Biochemist: The target is a PAS domain-containing protein from Sorangium cellulosum: MGTKDRVEDWHDVLDNASLGVHLVDANGKILWANKLELELLGYTREEYINRHVADFHVDKDVIDQILCSLAGTSKLASYPARLRAKDGSMKHVLINSSVFKRDGQFVHSRCFTSFISETVYEQLKSEMLRGRRAG

The starting antibody Fv, numbered sequentially along each chain, is: VH: EVQLVESGGGLMRPGGSLKLSCAASGFSFSTYLMSWVRQTPEKRLEWVAYISGDGSTKYYADTEKGRFTISRDNAKNTLYLQLSSLKIEDTAMYYCVRVEMPGPALDYWGQGTSVTVSS VL: DIKMTQSPSSMYASLGERVTFTCKASQDIYNDLSWFQQRPGKSPKTLIYRADNLLDGVPSRFSGSGSGQDYSLTISSLEYEDMGVYFCLQDSDDPWTFGGGTKLELK

Folding the sequences together gives this model.
Amino acid sequence: MGTKDRVEDWHDVLDNASLGVHLVDANGKILWANKLELELLGYTREEYINRHVADFHVDKDVIDQILCSLAGTSKLASYPARLRAKDGSMKHVLINSSVFKRDGQFVHSRCFTSFISETVYEQLKSEMLRGRRAG
Amino acid sequence: EVQLVESGGGLMRPGGSLKLSCAASGFSFSTYLMSWVRQTPEKRLEWVAYISGDGSTKYYADTEKGRFTISRDNAKNTLYLQLSSLKIEDTAMYYCVRVEMPGPALDYWGQGTSVTVSS
Amino acid sequence: DIKMTQSPSSMYASLGERVTFTCKASQDIYNDLSWFQQRPGKSPKTLIYRADNLLDGVPSRFSGSGSGQDYSLTISSLEYEDMGVYFCLQDSDDPWTFGGGTKLELK
């Protein structure tokens, strides 16, 4: 008798998601990424895993700020960023992240990557910058 | 074996046009960012332009300001640089460069093709 | 544009000597720095990318270090084949910009 009463394995659910997913440890290293993220960026798993997440960001100040925010607030919502694909093409994304902690200690972040148009990216970036000035 | 072979250089007068080519072999050309870098007679290196594997991302040094066009033909494994409105200061050796991501790492350079602009 | 400054423009060193090249950026470049060697009459050859990553086939006597605005390339023990000009490049921001180079001559 098969295991028909169990929910699909979470690894398989995430690997077949229609959204990019990656996990990042306390040192900024990518622990895991789903199939879609690898396909959209054009990297093999071997090229992507265990690399510092900043290696894939166009704007290093942006990824520095993202990592600092996760260390402080443990959550990041709809944060615009630019990623560099394997072939050098630029991918515009929104990043939503949360932090997994064990006994109060940071273990890894969970990062969800929505691929967006350049036009949408520019609008959201502009709104984010105006919000920071006004706030 | 990765090979990058530039061609199309020559002696030109100011205001002229020239199209440089770079024949690539030994790797999956369409999956690499490619760049042109030039070296002046004073031996200074100047980045000129890059183009992504699918051609969707292109960028140029400010000094080129609409005079140069980078392009590629992935079916022919060939990178191009169209030089227009040539100036004496465009005199240089032009190198085709492969760029490995992530990094970037400029991991292979061609032998160069010489462009001389004089009146 | 990010200005990359290399000094001195030339230096002399003896075989077996430790040699250090320096490169300074006009702003933080987040370790987005490459080092190149150009031997007389040859195309440039990349030695290091991302400040301290040695390309395959580059001798282990070469190493890179630095952060922020200040970067160095070190040859631990100089050999005859190391003669040439050494350039740095930043790729942190477009346009990519090179330093002016340092010529190394053996004595």

Structural biologist: All structures and outcomes here are computed predictions, unsupported by any measurement.

Biochemist: What does heavy Thr31Val + Leu33Val + Tyr50Phe do?

Structural biologist: It is predicted to be strongly deleterious. Originally, heavy Leu33 rests against target Gly88 and shares a backbone hydrogen bond with target Asp87, while heavy Thr31 and Tyr50 only graze the surface. The mutant cannot be placed reliably, so no single change can be blamed.

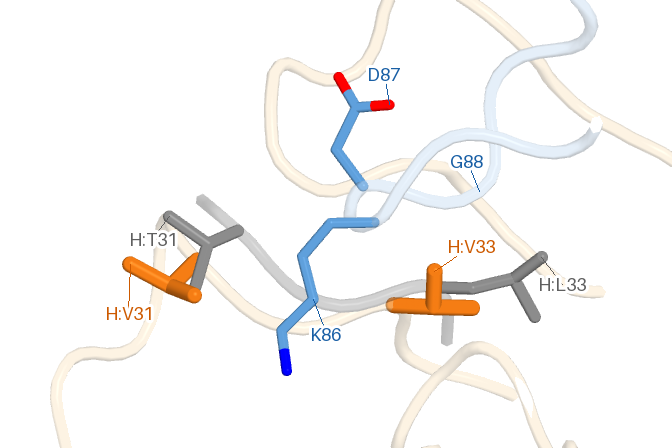
Heavy Leu33Val + Thr31Val, with old side chains gray, new ones orange, and target Lys86, Asp87 and Gly88 blue. Here and below, any dashes link polar atoms that lie close in one sampled model; a bond that most other predictions lack is treated as absent in the text.

Biochemist: And heavy Tyr32Lys + Thr57Gln?

Structural biologist: The prediction is neutral, leaving the starting design as the incumbent. Heavy Gln57 keeps threonine's hydrogen bond to the target Met90 backbone and adds packing on target Ser89 and Met90. However, heavy Lys32 puts positive charge near target Lys86, and heavy Ser52 loses its packing on target Gly88. These effects may cancel.

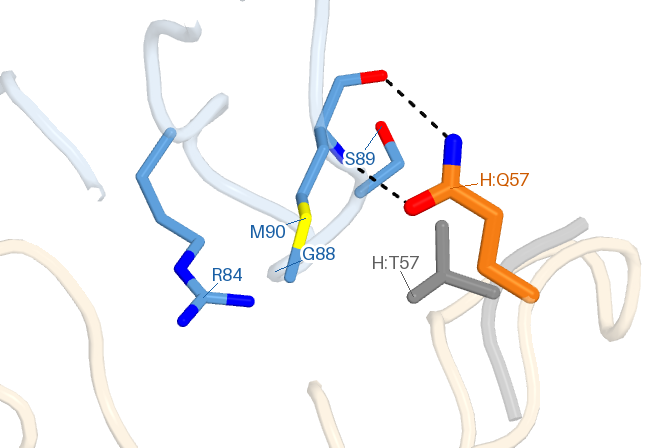
Heavy Thr57Gln with target Gly88, Ser89 and Met90.

Biochemist: What about heavy Thr31Arg + Glu100Lys with light Asp93Asn?

Structural biologist: This mutant is predicted to be beneficial and becomes the incumbent. Heavy Glu100 forms a salt bridge with target Lys86 but lies near target Glu47; lysine gives up both attraction and repulsion. Heavy position 31 still only brushes the target, and light 93 makes no lasting contact. Shedding negative charge may help, though no change is isolated.

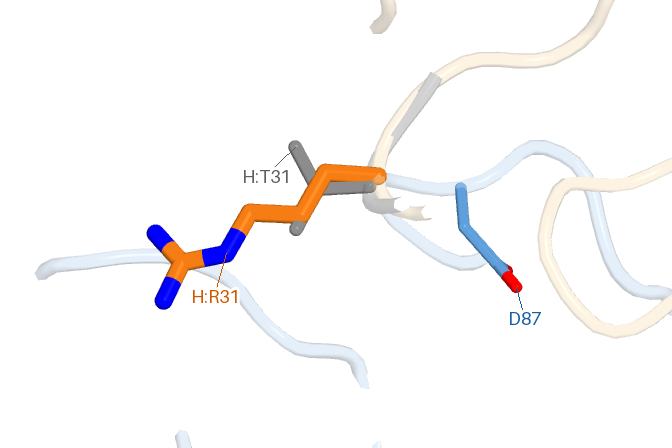
Heavy Thr31Arg beside target Asp87.

Biochemist: How does heavy Asp54Leu + Met101Leu fare?

Structural biologist: It is predicted to be severely deleterious. Heavy Leu54 removes a repulsion with target Asp87 but also loses the backbone hydrogen bond to it. Heavy Leu101 still lies against target Arg84 and Lys86, without methionine's Gly88 contact or backbone bond to Lys86. Those losses seem to outweigh new packing elsewhere.

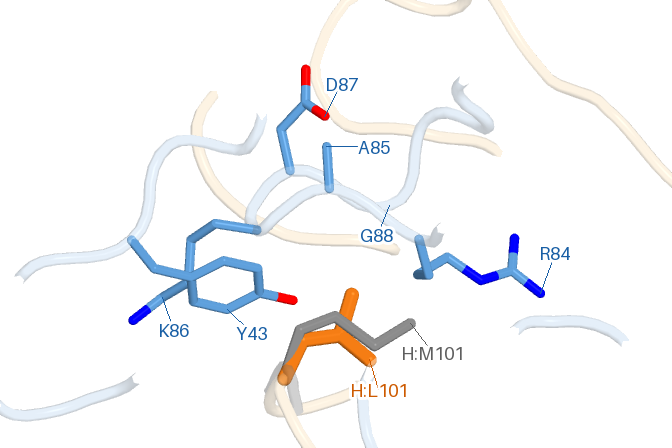
Heavy Met101Leu with target Arg84, Lys86 and Gly88.

Biochemist: And heavy Leu33Ile + Asp54Ser + Tyr59Phe?

Structural biologist: A large deleterious effect is predicted. In the incumbent, heavy Leu33 and Asp54 both make backbone hydrogen bonds with target Asp87, and heavy Tyr59 leans on target Met90. Disturbing that stretch at several points may be too much, but there is no dependable pose to inspect.

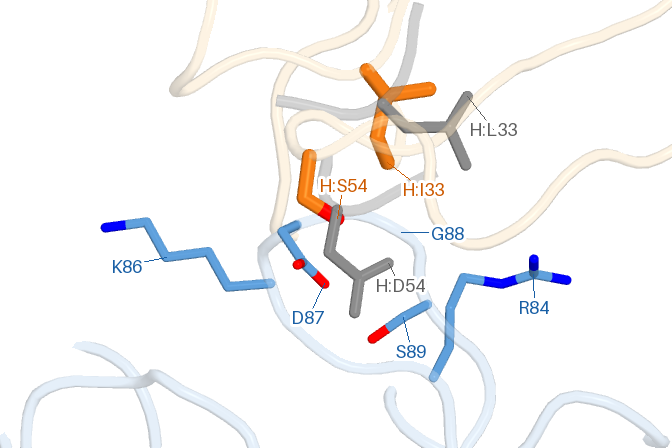
Heavy Leu33Ile + Asp54Ser near target Asp87, Gly88 and Ser89.

Biochemist: What happens with heavy Met101Gln + Pro104Asp + Ala105Ile?

Structural biologist: These are predicted to be beneficial together, and all carry forward. Where proline has no stable contact, heavy Asp104 forms a salt bridge with target Arg84, and heavy Leu33 and Tyr50 now pack on that arginine too. Heavy Gln101 preserves methionine's packing, though not its backbone bond, while heavy Ile105 stays clear. The new charge pair is a plausible cause, but is not added alone.

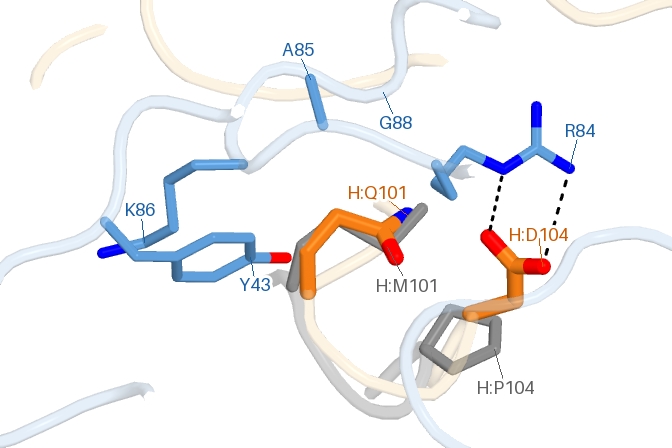
Heavy Met101Gln + Pro104Asp with target Arg84, Lys86 and Gly88.

Biochemist: What about light Ile29Val?

Structural biologist: It is predicted to be neutral and is not kept. Neither side chain steadily touches the target, so trimming a methyl group presumably matters little.

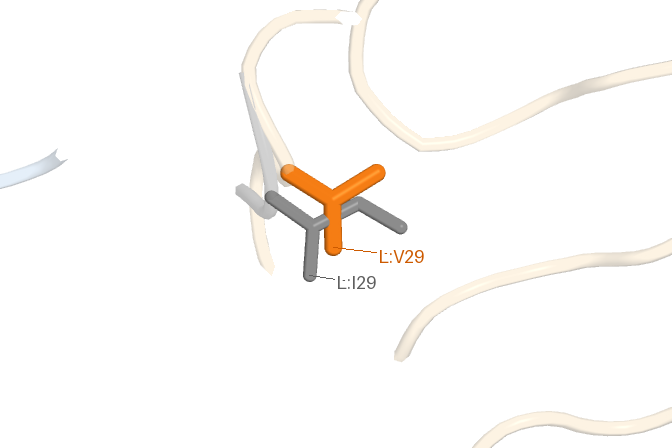
Light Ile29Val, with no target residue close enough to draw.

Biochemist: And heavy Tyr50Arg + Asp104Ala?

Structural biologist: That pair is predicted to be strongly deleterious. It removes two partners of target Arg84: the tyrosine that packs against and hydrogen-bonds to it, and the aspartate that balances its charge. The incoming arginine could also repel it, although the mutant has no reliable pose.

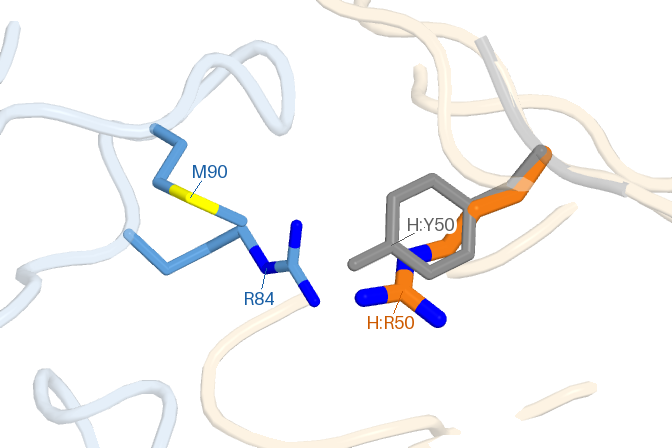
Heavy Tyr50Arg, overlaid on the incumbent's pose, with target Arg84 and Met90.

Biochemist: How about heavy Thr57Ala + Pro102Met with light Asn93His?

Structural biologist: The mutant is predicted to be highly deleterious, with no convincing placement. Heavy Pro102 normally nestles against target Tyr43, Arg51, Asp55 and Phe56, where a long methionine may fit poorly. Hydrogen bonds from heavy Thr57 to the target Met90 backbone and from light Asn93 to target Asp61 are also at stake.

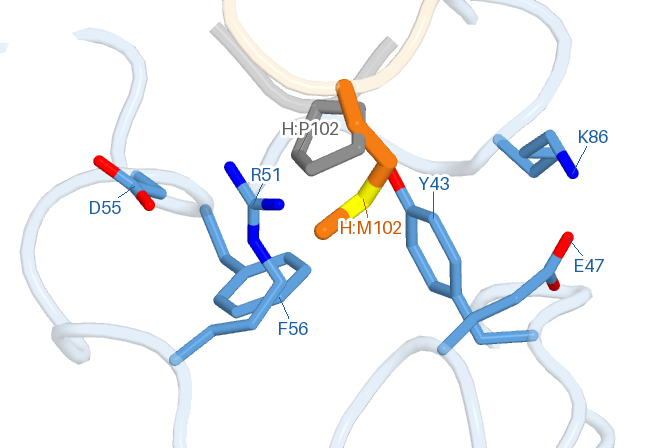
Heavy Pro102Met, overlaid on the incumbent's pose, with target Tyr43, Arg51, Asp55 and Phe56.

Biochemist: And heavy Tyr59Trp + Pro102Arg with light Asn93Tyr?

Structural biologist: Again the prediction is strongly deleterious, without a trustworthy pose. Heavy Tyr59 only skims target Arg82, so replacing the compact proline or the hydrogen-bonding asparagine seems the likelier problem. All three side chains grow, however, and any could cause crowding.

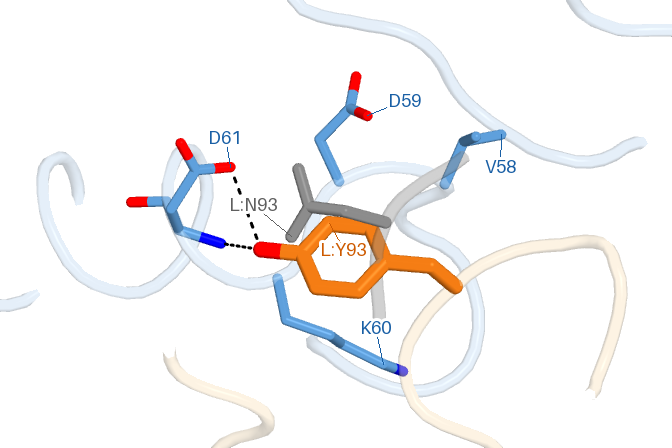
Light Asn93Tyr near target Asp59, Lys60 and Asp61.

Biochemist: What of heavy Gln101Pro + Asp104Trp with light Ser92Tyr?

Structural biologist: It is predicted to be severely deleterious. Tryptophan cannot replace the salt bridge to target Arg84, proline may distort the heavy loop beside target Lys86, and tyrosine may upset light Ser92's packing and backbone bond with target Lys60. These are inferences, since the mutant's placement is uncertain.

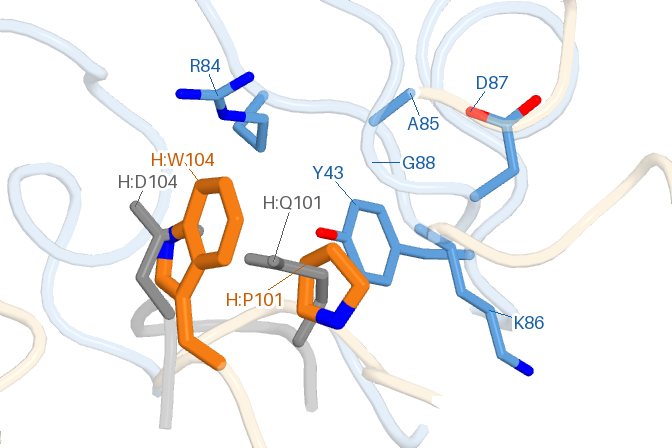
Heavy Gln101Pro + Asp104Trp with target Tyr43, Arg84 and Lys86.

Biochemist: And heavy Tyr50Phe with light Asn93Gln?

Structural biologist: Though conservative, this pair is predicted to be strongly deleterious. Heavy Phe50 still packs on target Arg84 but lacks the hydroxyl to hydrogen-bond with it, and the longer light Gln93 loses target Asp61. Heavy Leu33 also drops its backbone bond with target Asp87. Precise polar geometry appears to matter.

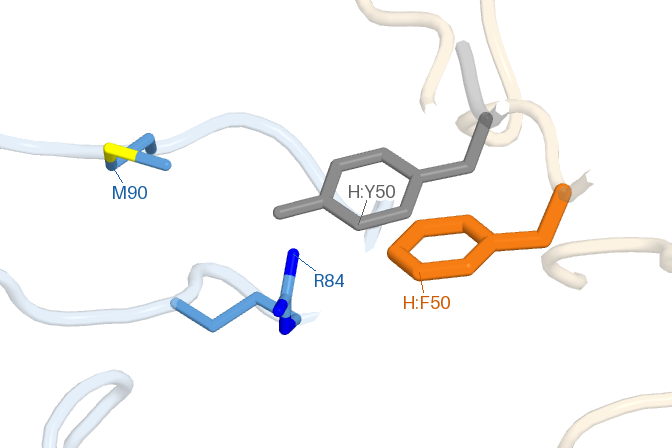
Heavy Tyr50Phe beside target Arg84 and Met90.

Biochemist: What does heavy Tyr50Trp + Ser52Asp + Asp54Gly do?

Structural biologist: Its predicted effect is large and deleterious. Heavy Trp50 contacts target Arg84 and Met90, and heavy Asp52 retains serine's packing. Yet hydrogen bonds disappear from heavy 50 to target Arg84, heavy 33 and 54 to target Asp87, and heavy 57 to target Met90. Bulk apparently cannot substitute for them.

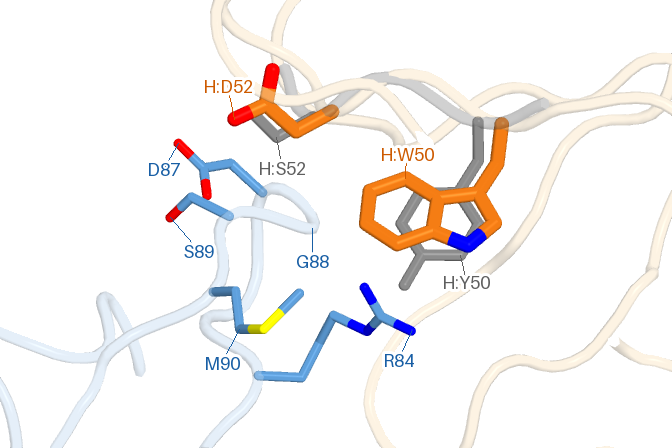
Heavy Ser52Asp + Tyr50Trp with target Arg84, Gly88, Ser89 and Met90.

Biochemist: And light Tyr30Arg?

Structural biologist: It is predicted to be deleterious. Both side chains lie against target Lys60, Asp61 and Asp64, so the contacts do not explain the difference. An aromatic ring may simply fit better.

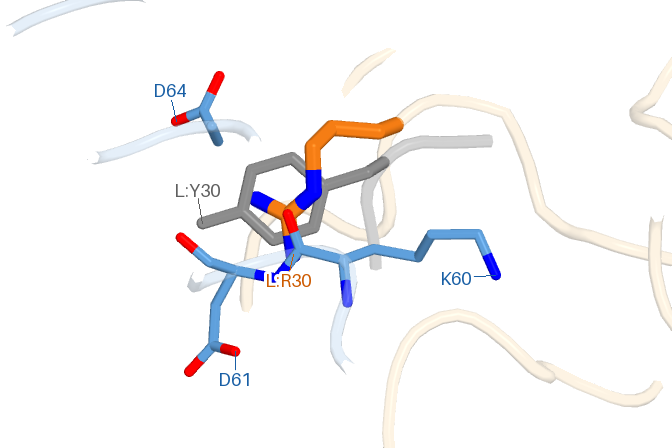
Light Tyr30Arg with target Lys60, Asp61 and Asp64.

Biochemist: How about light Tyr30Glu + Asp91Thr + Ser92Asp?

Structural biologist: This too is predicted to be deleterious. Light Glu30 keeps only the packing on target Lys60 and brings negative charge near target Asp64. Light Asp92 loses serine's backbone bond with that lysine, and light Thr91 gives up a marginal contact. The surrounding acidic surface may disfavor these new carboxylates.

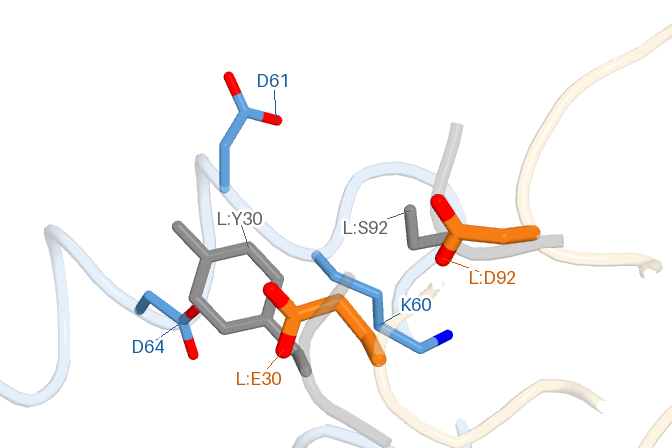
Light Tyr30Glu + Ser92Asp with target Lys60, Asp61 and Asp64.

Biochemist: What happens with light Asp32Gly + Leu33Val?

Structural biologist: The pair is predicted to be beneficial and joins the incumbent. Glycine sacrifices a salt bridge with target Lys60, while light 33 remains out of contact. Light Arg50 gains packing on target His52 and Asp55, perhaps because the smaller residues let it settle closer.

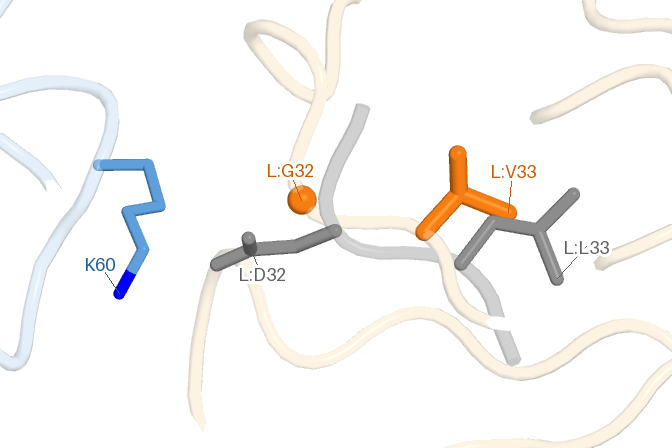
Light Asp32Gly + Leu33Val with target Lys60.

Biochemist: And light Pro95Val?

Structural biologist: It is predicted to be beneficial and is kept. Neither residue steadily contacts the target, suggesting an indirect effect through loop shape. Light Asp94 gains packing on target Arg82, heavy Leu33 returns to target Arg84, and heavy Gln101 gains a backbone bond to target Lys86. In exchange, light Asn93 loses its bond to target Asp61, and light Arg50 its packing on target Asp55.

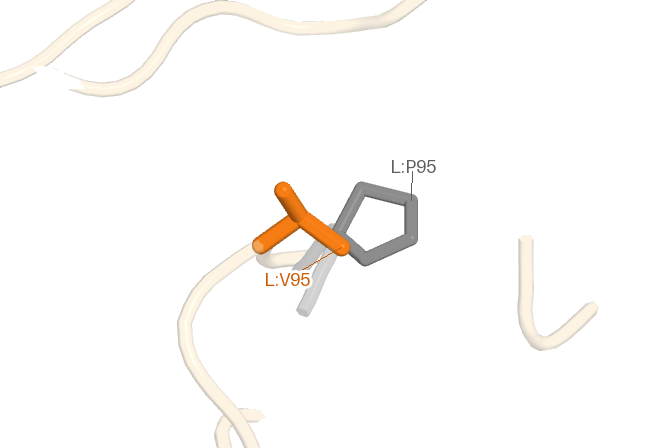
Light Pro95Val, with no target residue near enough to show.

Biochemist: Which design is best overall?

Structural biologist: This incumbent, predicted to be far better than the start. It carries heavy Thr31Arg + Glu100Lys + Met101Gln + Pro104Asp + Ala105Ile and light Asp32Gly + Leu33Val + Asp93Asn + Pro95Val: VH: EVQLVESGGGLMRPGGSLKLSCAASGFSFSRYLMSWVRQTPEKRLEWVAYISGDGSTKYYADTEKGRFTISRDNAKNTLYLQLSSLKIEDTAMYYCVRVKQPGDILDYWGQGTSVTVSS VL: DIKMTQSPSSMYASLGERVTFTCKASQDIYNGVSWFQQRPGKSPKTLIYRADNLLDGVPSRFSGSGSGQDYSLTISSLEYEDMGVYFCLQDSNDVWTFGGGTKLELK

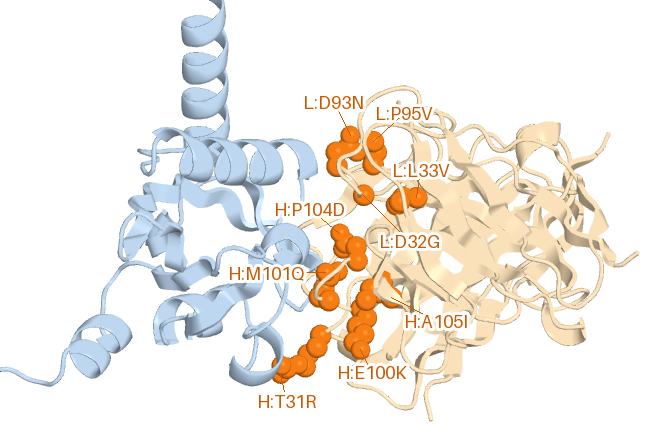
The final complex, with the target pale blue, the binder pale orange and side chains differing from the start as orange spheres.

Biochemist: So what does this target want from a binder?

Structural biologist: The predictions favor surrounding target Arg84 with an acid at heavy 104, a hydrogen-bonding tyrosine at heavy 50, and packing from heavy Leu33 and Gln101. They favor preserving backbone bonds from heavy Leu33, Gly53 and Asp54 to target Asp87, a polar heavy 57 that reaches the target Met90 backbone, and compact heavy Pro102 against target Tyr43 and Phe56.

On the light chain, they favor aromatic Tyr30 and small Ser92 at target Lys60, with light Arg50 and Asp94 pairing with target Asp55 and Arg82. Not every salt bridge is needed: those from heavy 100 and light 32 disappear in improved mutants.

They disfavor trading hydrogen bonds for bulk, enlarging heavy 102 or light 93, and placing acids at light 30 and 92. Most of those warnings come from combined changes, so each position's share remains uncertain.